The target was the Mycobacterium lipoprotein LpqH: MHSRLVAGAAALWVAGGVAGCSDPATAARPAGALPAGTAEISIGGATQGKTNAVNCSTTASLTAINTGDENSGTTSSIDSADGLAVQFTEIRNVGGFTGSYWADLGPAAEVEMTGGTYLMTGSATGFKADNPSARTTETFSIRVTC

The starting antibody Fv, numbered sequentially along each chain, was: VH: QVQLQESGPGLVKPSETLSLTCTVSGFSSSSYHRHWVRQAPGKGLEWLGVIYPGGSTYYNTPFTSRLTISVDTSKNQFSLKLSSVTAADTAVYYCARDYGLLPQHWGQGTLVTVSS VL: EIVLTQSPDFQSVTPKEKVTITCRASQSVEDFLHWYQQKPDQSPKLLIKHAKYLDSGIPSRFSGSGSGTDFTLTINSLEAEDAATYYCQQDLIDPLTFGQGTKLEIK

Predicted complex (target, then binder):
Amino acid sequence: MHSRLVAGAAALWVAGGVAGCSDPATAARPAGALPAGTAEISIGGATQGKTNAVNCSTTASLTAINTGDENSGTTSSIDSADGLAVQFTEIRNVGGFTGSYWADLGPAAEVEMTGGTYLMTGSATGFKADNPSARTTETFSIRVTC
Amino acid sequence: QVQLQESGPGLVKPSETLSLTCTVSGFSSSSYHRHWVRQAPGKGLEWLGVIYPGGSTYYNTPFTSRLTISVDTSKNQFSLKLSSVTAADTAVYYCARDYGLLPQHWGQGTLVTVSS
Amino acid sequence: EIVLTQSPDFQSVTPKEKVTITCRASQSVEDFLHWYQQKPDQSPKLLIKHAKYLDSGIPSRFSGSGSGTDFTLTINSLEAEDAATYYCQQDLIDPLTFGQGTKLEIK
Repeated sequence: MHSRLVAGAAALWVAGGVAGCSDPATAARPAGALPAGTAEISIGGATQGKTNAVNCSTTASLTAINTGDENSGTTSSIDSADGLAVQFTEIRNVGGFTGSYWADLGPAAEVEMTGGTYLMTGSATGFKADNPSARTTETFSIRVTC
Repeated sequence: QVQLQESGPGLVKPSETLSLTCTVSGFSSSSYHRHWVRQAPGKGLEWLGVIYPGGSTYYNTPFTSRLTISVDTSKNQFSLKLSSVTAADTAVYYCARDYGLLPQHWGQGTLVTVSS
Repeated sequence: EIVLTQSPDFQSVTPKEKVTITCRASQSVEDFLHWYQQKPDQSPKLLIKHAKYLDSGIPSRFSGSGSGTDFTLTINSLEAEDAATYYCQQDLIDPLTFGQGTKLEIK
């Protein structure tokens, strides 16, 4: 057993209180985990960077996750009643892509949680800002820690 | 929930400009395609054109010289102007919204009659 | 522009029968094919999206199938309220296009 959780030693990494960022010594975070209140989004395999604009709320088994804002961001709903499942994901002008995923419209998106970070992956149907007359399907990856 | 409603004059004289407004209620209109479609009495559905979120437009070929679609984001409205109308432009006009975020939505339609 | 051709144009049907309506696209629309129902004096109502997925609240007697260029709308046990005109519509690429419509009437 790890009866020795080194709570005191972890405080040394708190330099992060000011920076709020990972320092070289924070190897304790699981691979792919993000700091609270951050998200990282990829569209078509291309990362769109990280954001601190994250808002989460949970009512019963449904967790609503918003990243970004009304004009550029995502909105997802995750149901935890019978394991984690993505109900929908709305993508608004992220990497020039606008589109949506709905659980009843095709292959189910996947969601898993590791170290408090959700990872949602799937495909959304929509359009690209530079070619709006054609609809397309894009893969998405949304990594977010509430 | 999103609702669309067409409004404008129901009677337009030949050679004049048909002008309609679609008012969107419920969700903000920032990220959607905005379409106009019409249906002449007893005929099928005819797509007129679209305005994209960035403001560019795409008009169906028969209408490229007569059609203007525009948006007023402050009023959550978009508009249709069709110039030089004839009796062939008599139709029910629908505004519609293409989903990429939400299911596709249609207005109730408004009849415009072109008559002297 | 992608032309959608429906068959039949008109069908007189008896309640409880199975009805099949087809839509053929002039080139592949993948699964970007949707079905609408239009009753007199009403706007088109979405029935089936992306070839086969029922819209919310649509009775299970409606179903859709196909991909690419050949699509089918099926009503498995026709009810009187299903008398309407049915349209297929593609939105893979603008201009959006509609089939010419299939009118179903009750005998």

All structures and effects on binding described here were a computational model's plausible estimates, not measurements.

## Mutant 1

With H:S31I in the heavy chain's CDR-H1 and L:D94Q in the light chain's CDR-L3, the design ranked far lower than the start, which remained the reference. H:Ser31 had only grazed the target's Arg92, Thr98 and Phe127 (target residues carry no prefix). L:Asp94 had formed a salt bridge with Arg135 and held Ser133 through packing and a hydrogen bond between backbones. The mutant could not be placed reliably, so its contacts were unknown.

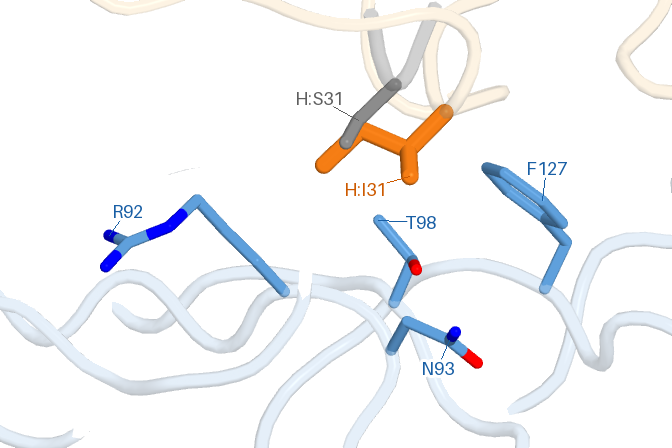
H:S31I near Arg92, Asn93, Thr98 and Phe127, with the old side chain gray, the new one orange and target residues blue. Throughout, dashed lines are the polar contacts of just the one model drawn; a bond that most other predictions lack is treated as absent in the text.

## Mutant 2

Pairing H:S31I with H:H33L, also in CDR-H1, had a positive predicted effect and gave the new reference. The larger H:Ile31 packed against Glu90, Arg92 and Thr98. H:Leu33 kept the histidine's contact with Phe127 but lost its packing and hydrogen bond to Pro132. Added nonpolar contact may have outweighed that loss, although neither replacement could be credited alone.

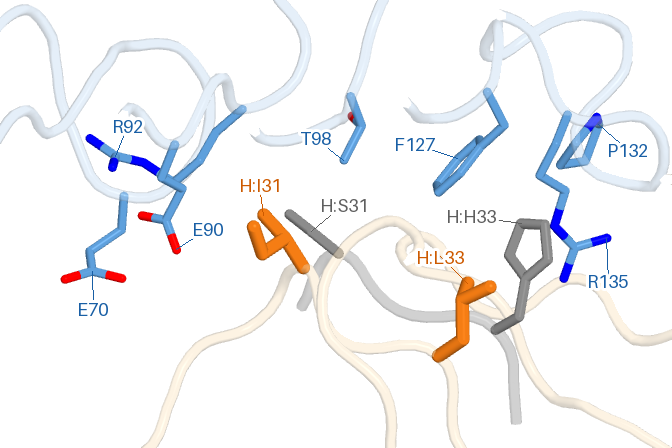
H:S31I and H:H33L with target residues including Glu90, Arg92, Thr98, Phe127 and Pro132.

## Mutant 3

L:D94A alone was predicted to bind far worse than the new reference and was dropped. No dependable complex emerged. Alanine retains the backbone atoms that had bonded to Ser133, so the loss pointed to the aspartate side chain, perhaps its charge near Arg135 or its fit against Ser133.

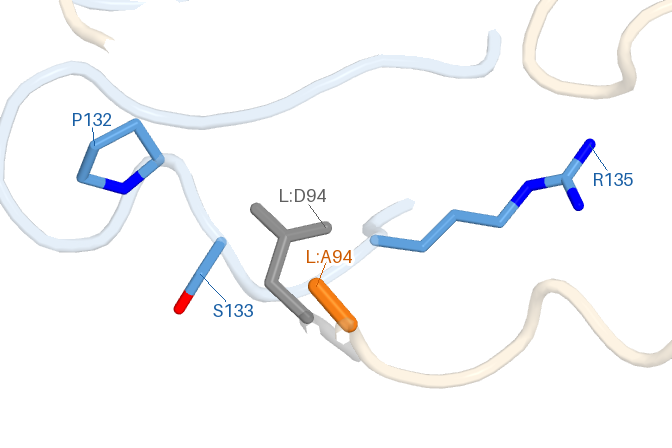
L:D94A beside Pro132, Ser133 and Arg135.

## Mutant 4

H:S30H in CDR-H1 and L:I93T in CDR-L3 together came out far behind in the prediction. H:His30 rested against Glu70, which the serine had only brushed, while L:Thr93 gave up the isoleucine's packing on Ala134. The smaller, more polar threonine may have loosened the hold on that target loop, but the histidine could also have contributed.

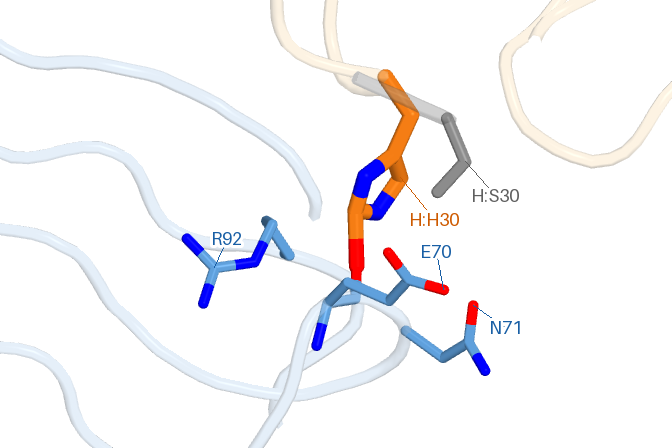
H:S30H beside Glu70, Asn71 and Arg92.

## Mutant 5

H:G100Q in CDR-H3 ranked higher and joined the reference. Glycine, having no side chain, had made only faint contact with the target's Gly99. Glutamine reached Trp102 and Leu105 and hydrogen-bonded to Asp104. It probably suited this mixed patch because its methylene groups can lie against nonpolar neighbours while its amide engages a carboxylate.

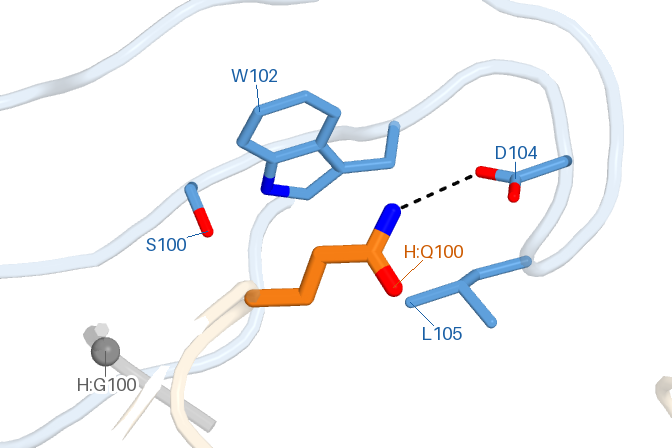
H:G100Q with Ser100, Trp102, Asp104 and Leu105, the old binder overlaid on the new pose.

## Mutant 6

The predicted effect of L:D94Q with L:L96Y, both in CDR-L3, was strongly negative. In the reference, L:Leu96 had lain at the fringe of Arg135, the salt-bridge partner of L:Asp94. The mutant had no trustworthy placement. Removing the charge or crowding the arginine with a bulky ring could each have been responsible.

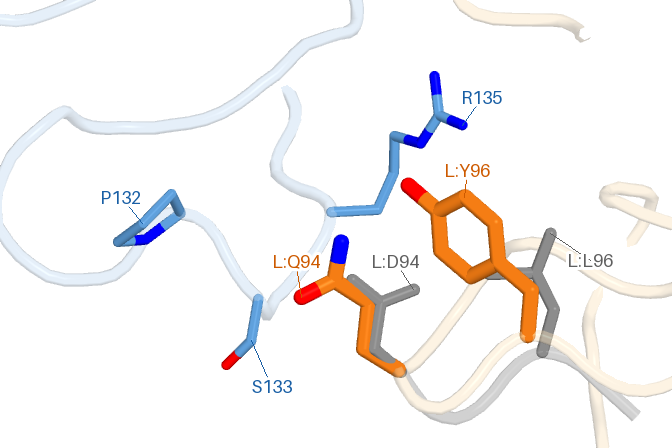
L:D94Q and L:L96Y near Pro132, Ser133 and Arg135.

## Mutant 7

Combining H:L33W in CDR-H1 with H:Y52Q in CDR-H2 left the design far behind in the prediction. H:Leu33 had leaned on Phe127, and H:Tyr52 on Pro132 and Ser133. The new arrangement was too uncertain to read, leaving excess bulk at one position and a missing ring at the other as possible causes.

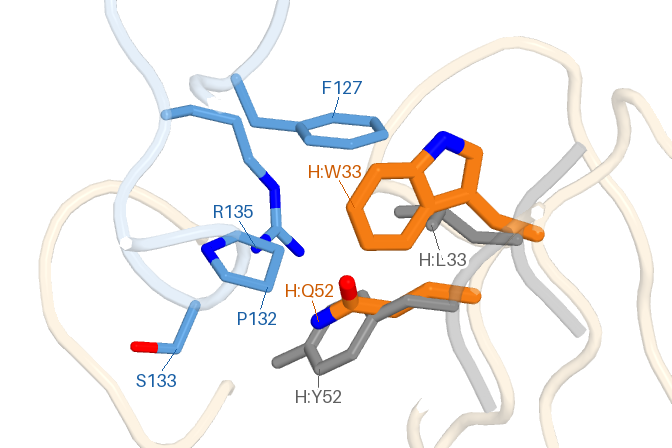
H:L33W and H:Y52Q overlaid on the earlier pose, with Phe127, Pro132, Ser133 and Arg135.

## Mutant 8

H:Y52Q by itself also ranked far lower, again without a credible complex. Losing the tyrosine was therefore sufficient, and the effect of tryptophan at H:33 remained unknown. Aromatic rings often stack well on proline, and a flexible glutamine probably could not supply that flat surface for Pro132.

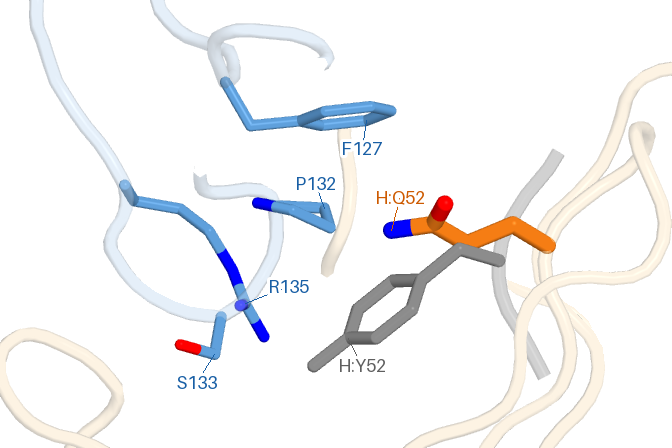
H:Y52Q overlaid on the earlier pose, with Phe127, Pro132, Ser133 and Arg135.

## Mutant 9

A mutant carrying H:Y58H in CDR-H2 and L:Y53N in CDR-L2 was predicted to bind much worse. H:His58 still met Ser133 and L:Asn53 still met Leu105, while H:Tyr52 exchanged its contact with Ser133 for one with Phe127. The smaller side chains may have buried less surface, but the contacts did not clearly explain so large a drop.

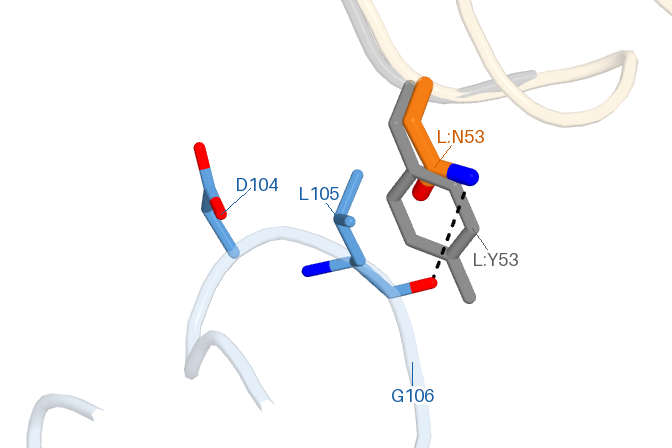
L:Y53N beside Asp104, Leu105 and Gly106.

## Mutant 10

Tested alone, L:D94Q came out far behind the reference in the prediction, with no reliable binding mode. It was thus enough to account for mutants 1 and 6. Glutamine is polar, but neutral and longer than aspartate. Together with the alanine result, this suggested a preference for a short, acidic side chain beside Ser133 and Arg135.

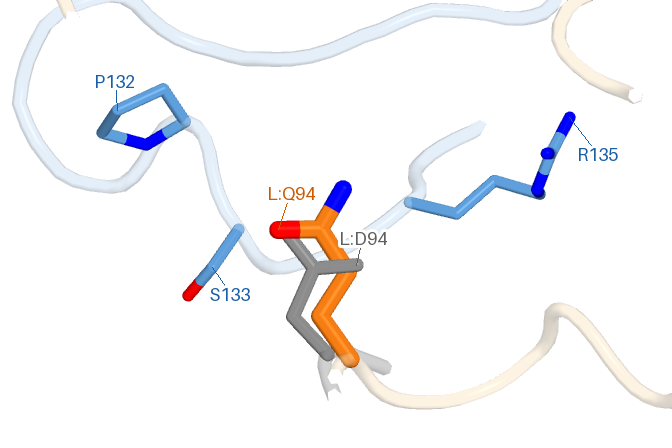
L:D94Q beside Pro132, Ser133 and Arg135.

## Mutant 11

L:Y53W in CDR-L2 with L:L92V in CDR-L3 had a large negative predicted effect. L:Trp53 lay against Gly106 instead of Leu105, the antibody shifted on the target, and H:Tyr52 lost Ser133. L:Val92 preserved the leucine's main-chain hydrogen bond with Arg135. The larger ring may have displaced the antibody, though a branched valine could also have altered its loop.

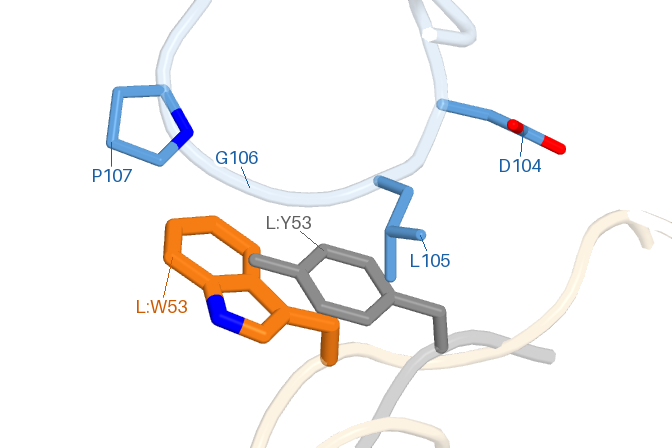
L:Y53W with Asp104, Leu105, Gly106 and Pro107.

## Mutant 12

H:Q104H, near the end of CDR-H3, ranked lower, and the reference stood. Neither glutamine nor histidine touched the target consistently, so the contacts offered no explanation.

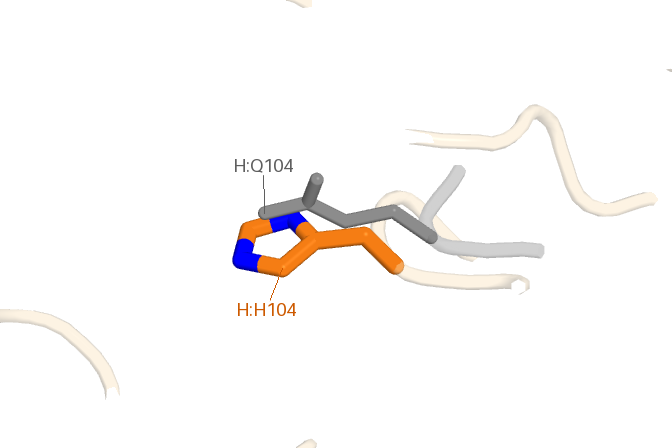
H:Q104H, with no target residue close enough to be drawn.

## Mutant 13

With H:S29Q in CDR-H1 and L:L96P in CDR-L3, the antibody was predicted to bind far worse. H:Ser29 had merely skimmed Glu90, as L:Leu96 had Arg135, yet the mutant could not be positioned with confidence. Proline restricts the backbone and might have distorted the loop carrying L:Asp94, but its effect was not isolated.

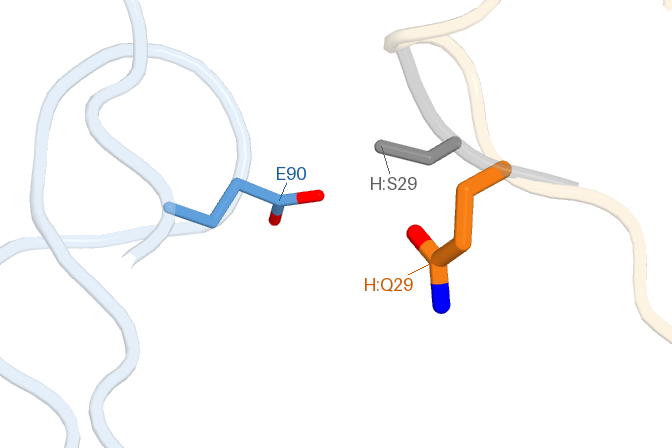
H:S29Q overlaid on the earlier pose, with Glu90.

## Mutant 14

H:P103I and H:Q104H, neighbours in CDR-H3, came out ahead in the prediction, and both entered the reference. Neither position held a lasting target contact before or after, and the changes appeared elsewhere. H:Ile31 traded Arg92 for Gly99, while H:Tyr52 left Ser133, gaining packing on Phe127 and a hydrogen bond to the Pro132 backbone. L:Asp94 lost its salt bridge with Arg135, suggesting that this bridge was not the aspartate's whole value.

Since H:Q104H alone had ranked lower, the gain pointed to H:P103I, at least alongside the histidine. Removing the proline may have let the loop settle differently.

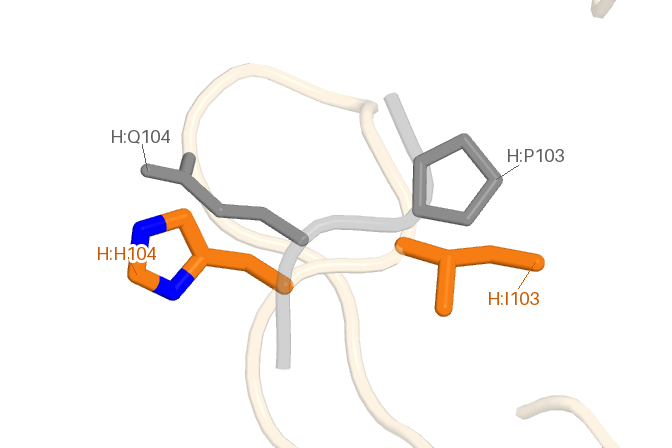
H:P103I and H:Q104H, with no target residue close enough to be drawn.

## Mutant 15

H:I31N in CDR-H1 with H:Q100P in CDR-H3 ranked far below the updated reference. The antibody moved, and H:Asn31 met Asn93 in place of Glu90, Thr98 and Gly99. H:Pro100 sat on Glu90 and Thr98, without the glutamine's contacts to Trp102, Asp104 and Leu105. H:Tyr99 also left Trp102 for Glu90, and H:Leu101 picked up Gly126. The new contacts apparently did not compensate, though neither replacement could be singled out.

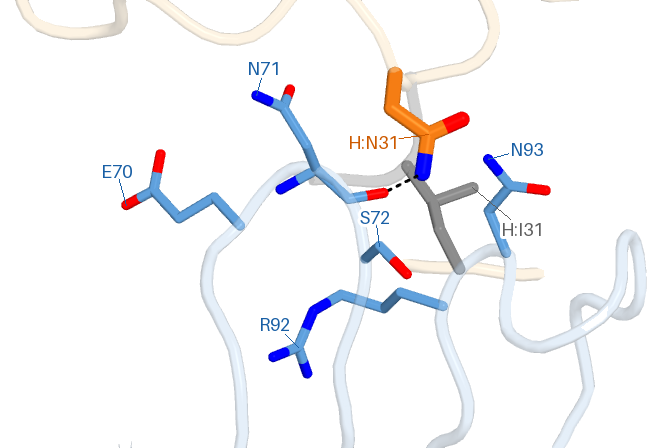
H:I31N with Glu70, Asn71, Ser72, Arg92 and Asn93, the old binder overlaid on the new pose.

## Mutant 16

For H:Q100K, the predicted effect was strongly negative. Lysine kept the contact with Trp102 but lost Leu105 and the hydrogen bond to Asp104, and it formed no salt bridge in return. Glutamine's length and amide geometry seemed to matter more here than an opposite charge.

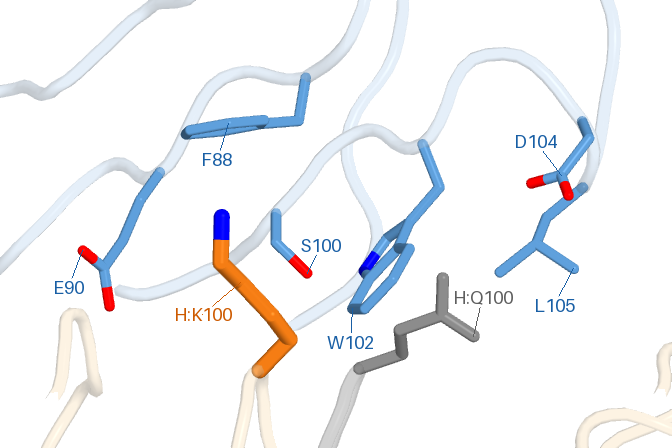
H:Q100K with target residues including Ser100, Trp102, Asp104 and Leu105.

## The final design and what the predictions favored

Mutant 14 was the best overall and ranked far higher than the start. It carried H:S31I, H:H33L, H:G100Q, H:P103I and H:Q104H.

Its sequence was: VH: QVQLQESGPGLVKPSETLSLTCTVSGFSSSIYLRHWVRQAPGKGLEWLGVIYPGGSTYYNTPFTSRLTISVDTSKNQFSLKLSSVTAADTAVYYCARDYQLLIHHWGQGTLVTVSS VL: EIVLTQSPDFQSVTPKEKVTITCRASQSVEDFLHWYQQKPDQSPKLLIKHAKYLDSGIPSRFSGSGSGTDFTLTINSLEAEDAATYYCQQDLIDPLTFGQGTKLEIK

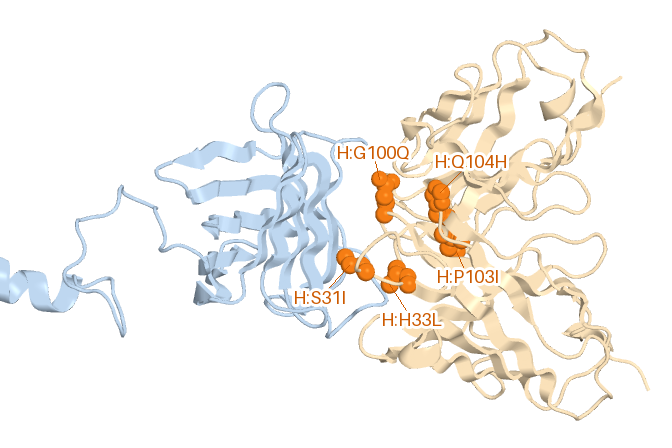
The whole final complex, with the target pale blue, the binder pale orange and side chains that differ from the start as orange spheres.

Along the target loop from Pro132 to Arg135, the predictions favored tyrosine at H:52, against Pro132 and nearby Phe127, and aspartate at L:94, against Ser133. Single replacements supported both choices. H:Tyr58 and L:Ile93 added packing, while the backbones of L:Leu92 and H:Leu101 hydrogen-bonded to Arg135.

At the patch of Trp102, Asp104 and Leu105, they favored glutamine's neutral amide at H:100 over glycine or lysine. Around it, H:Tyr99 covered Trp102, L:His50 and L:Tyr53 met Leu105, and the framework residue L:Lys49 formed a salt bridge with Asp104. In CDR-H1, aliphatic side chains at H:31 and H:33 were favored as a pair, beside an H:Ser30 that hydrogen-bonded to Glu90 and Arg92. Away from the interface, isoleucine was preferred to proline at H:103 when next to H:His104.

The clearest changes to avoid were removing the ring at H:52, the short acid at L:94 or the amide at H:100. On the weaker evidence of paired replacements, the predictions also disfavored proline at L:96 or H:100, more polar residues at H:31 or L:93, and resizing the tyrosines at H:58 and L:53.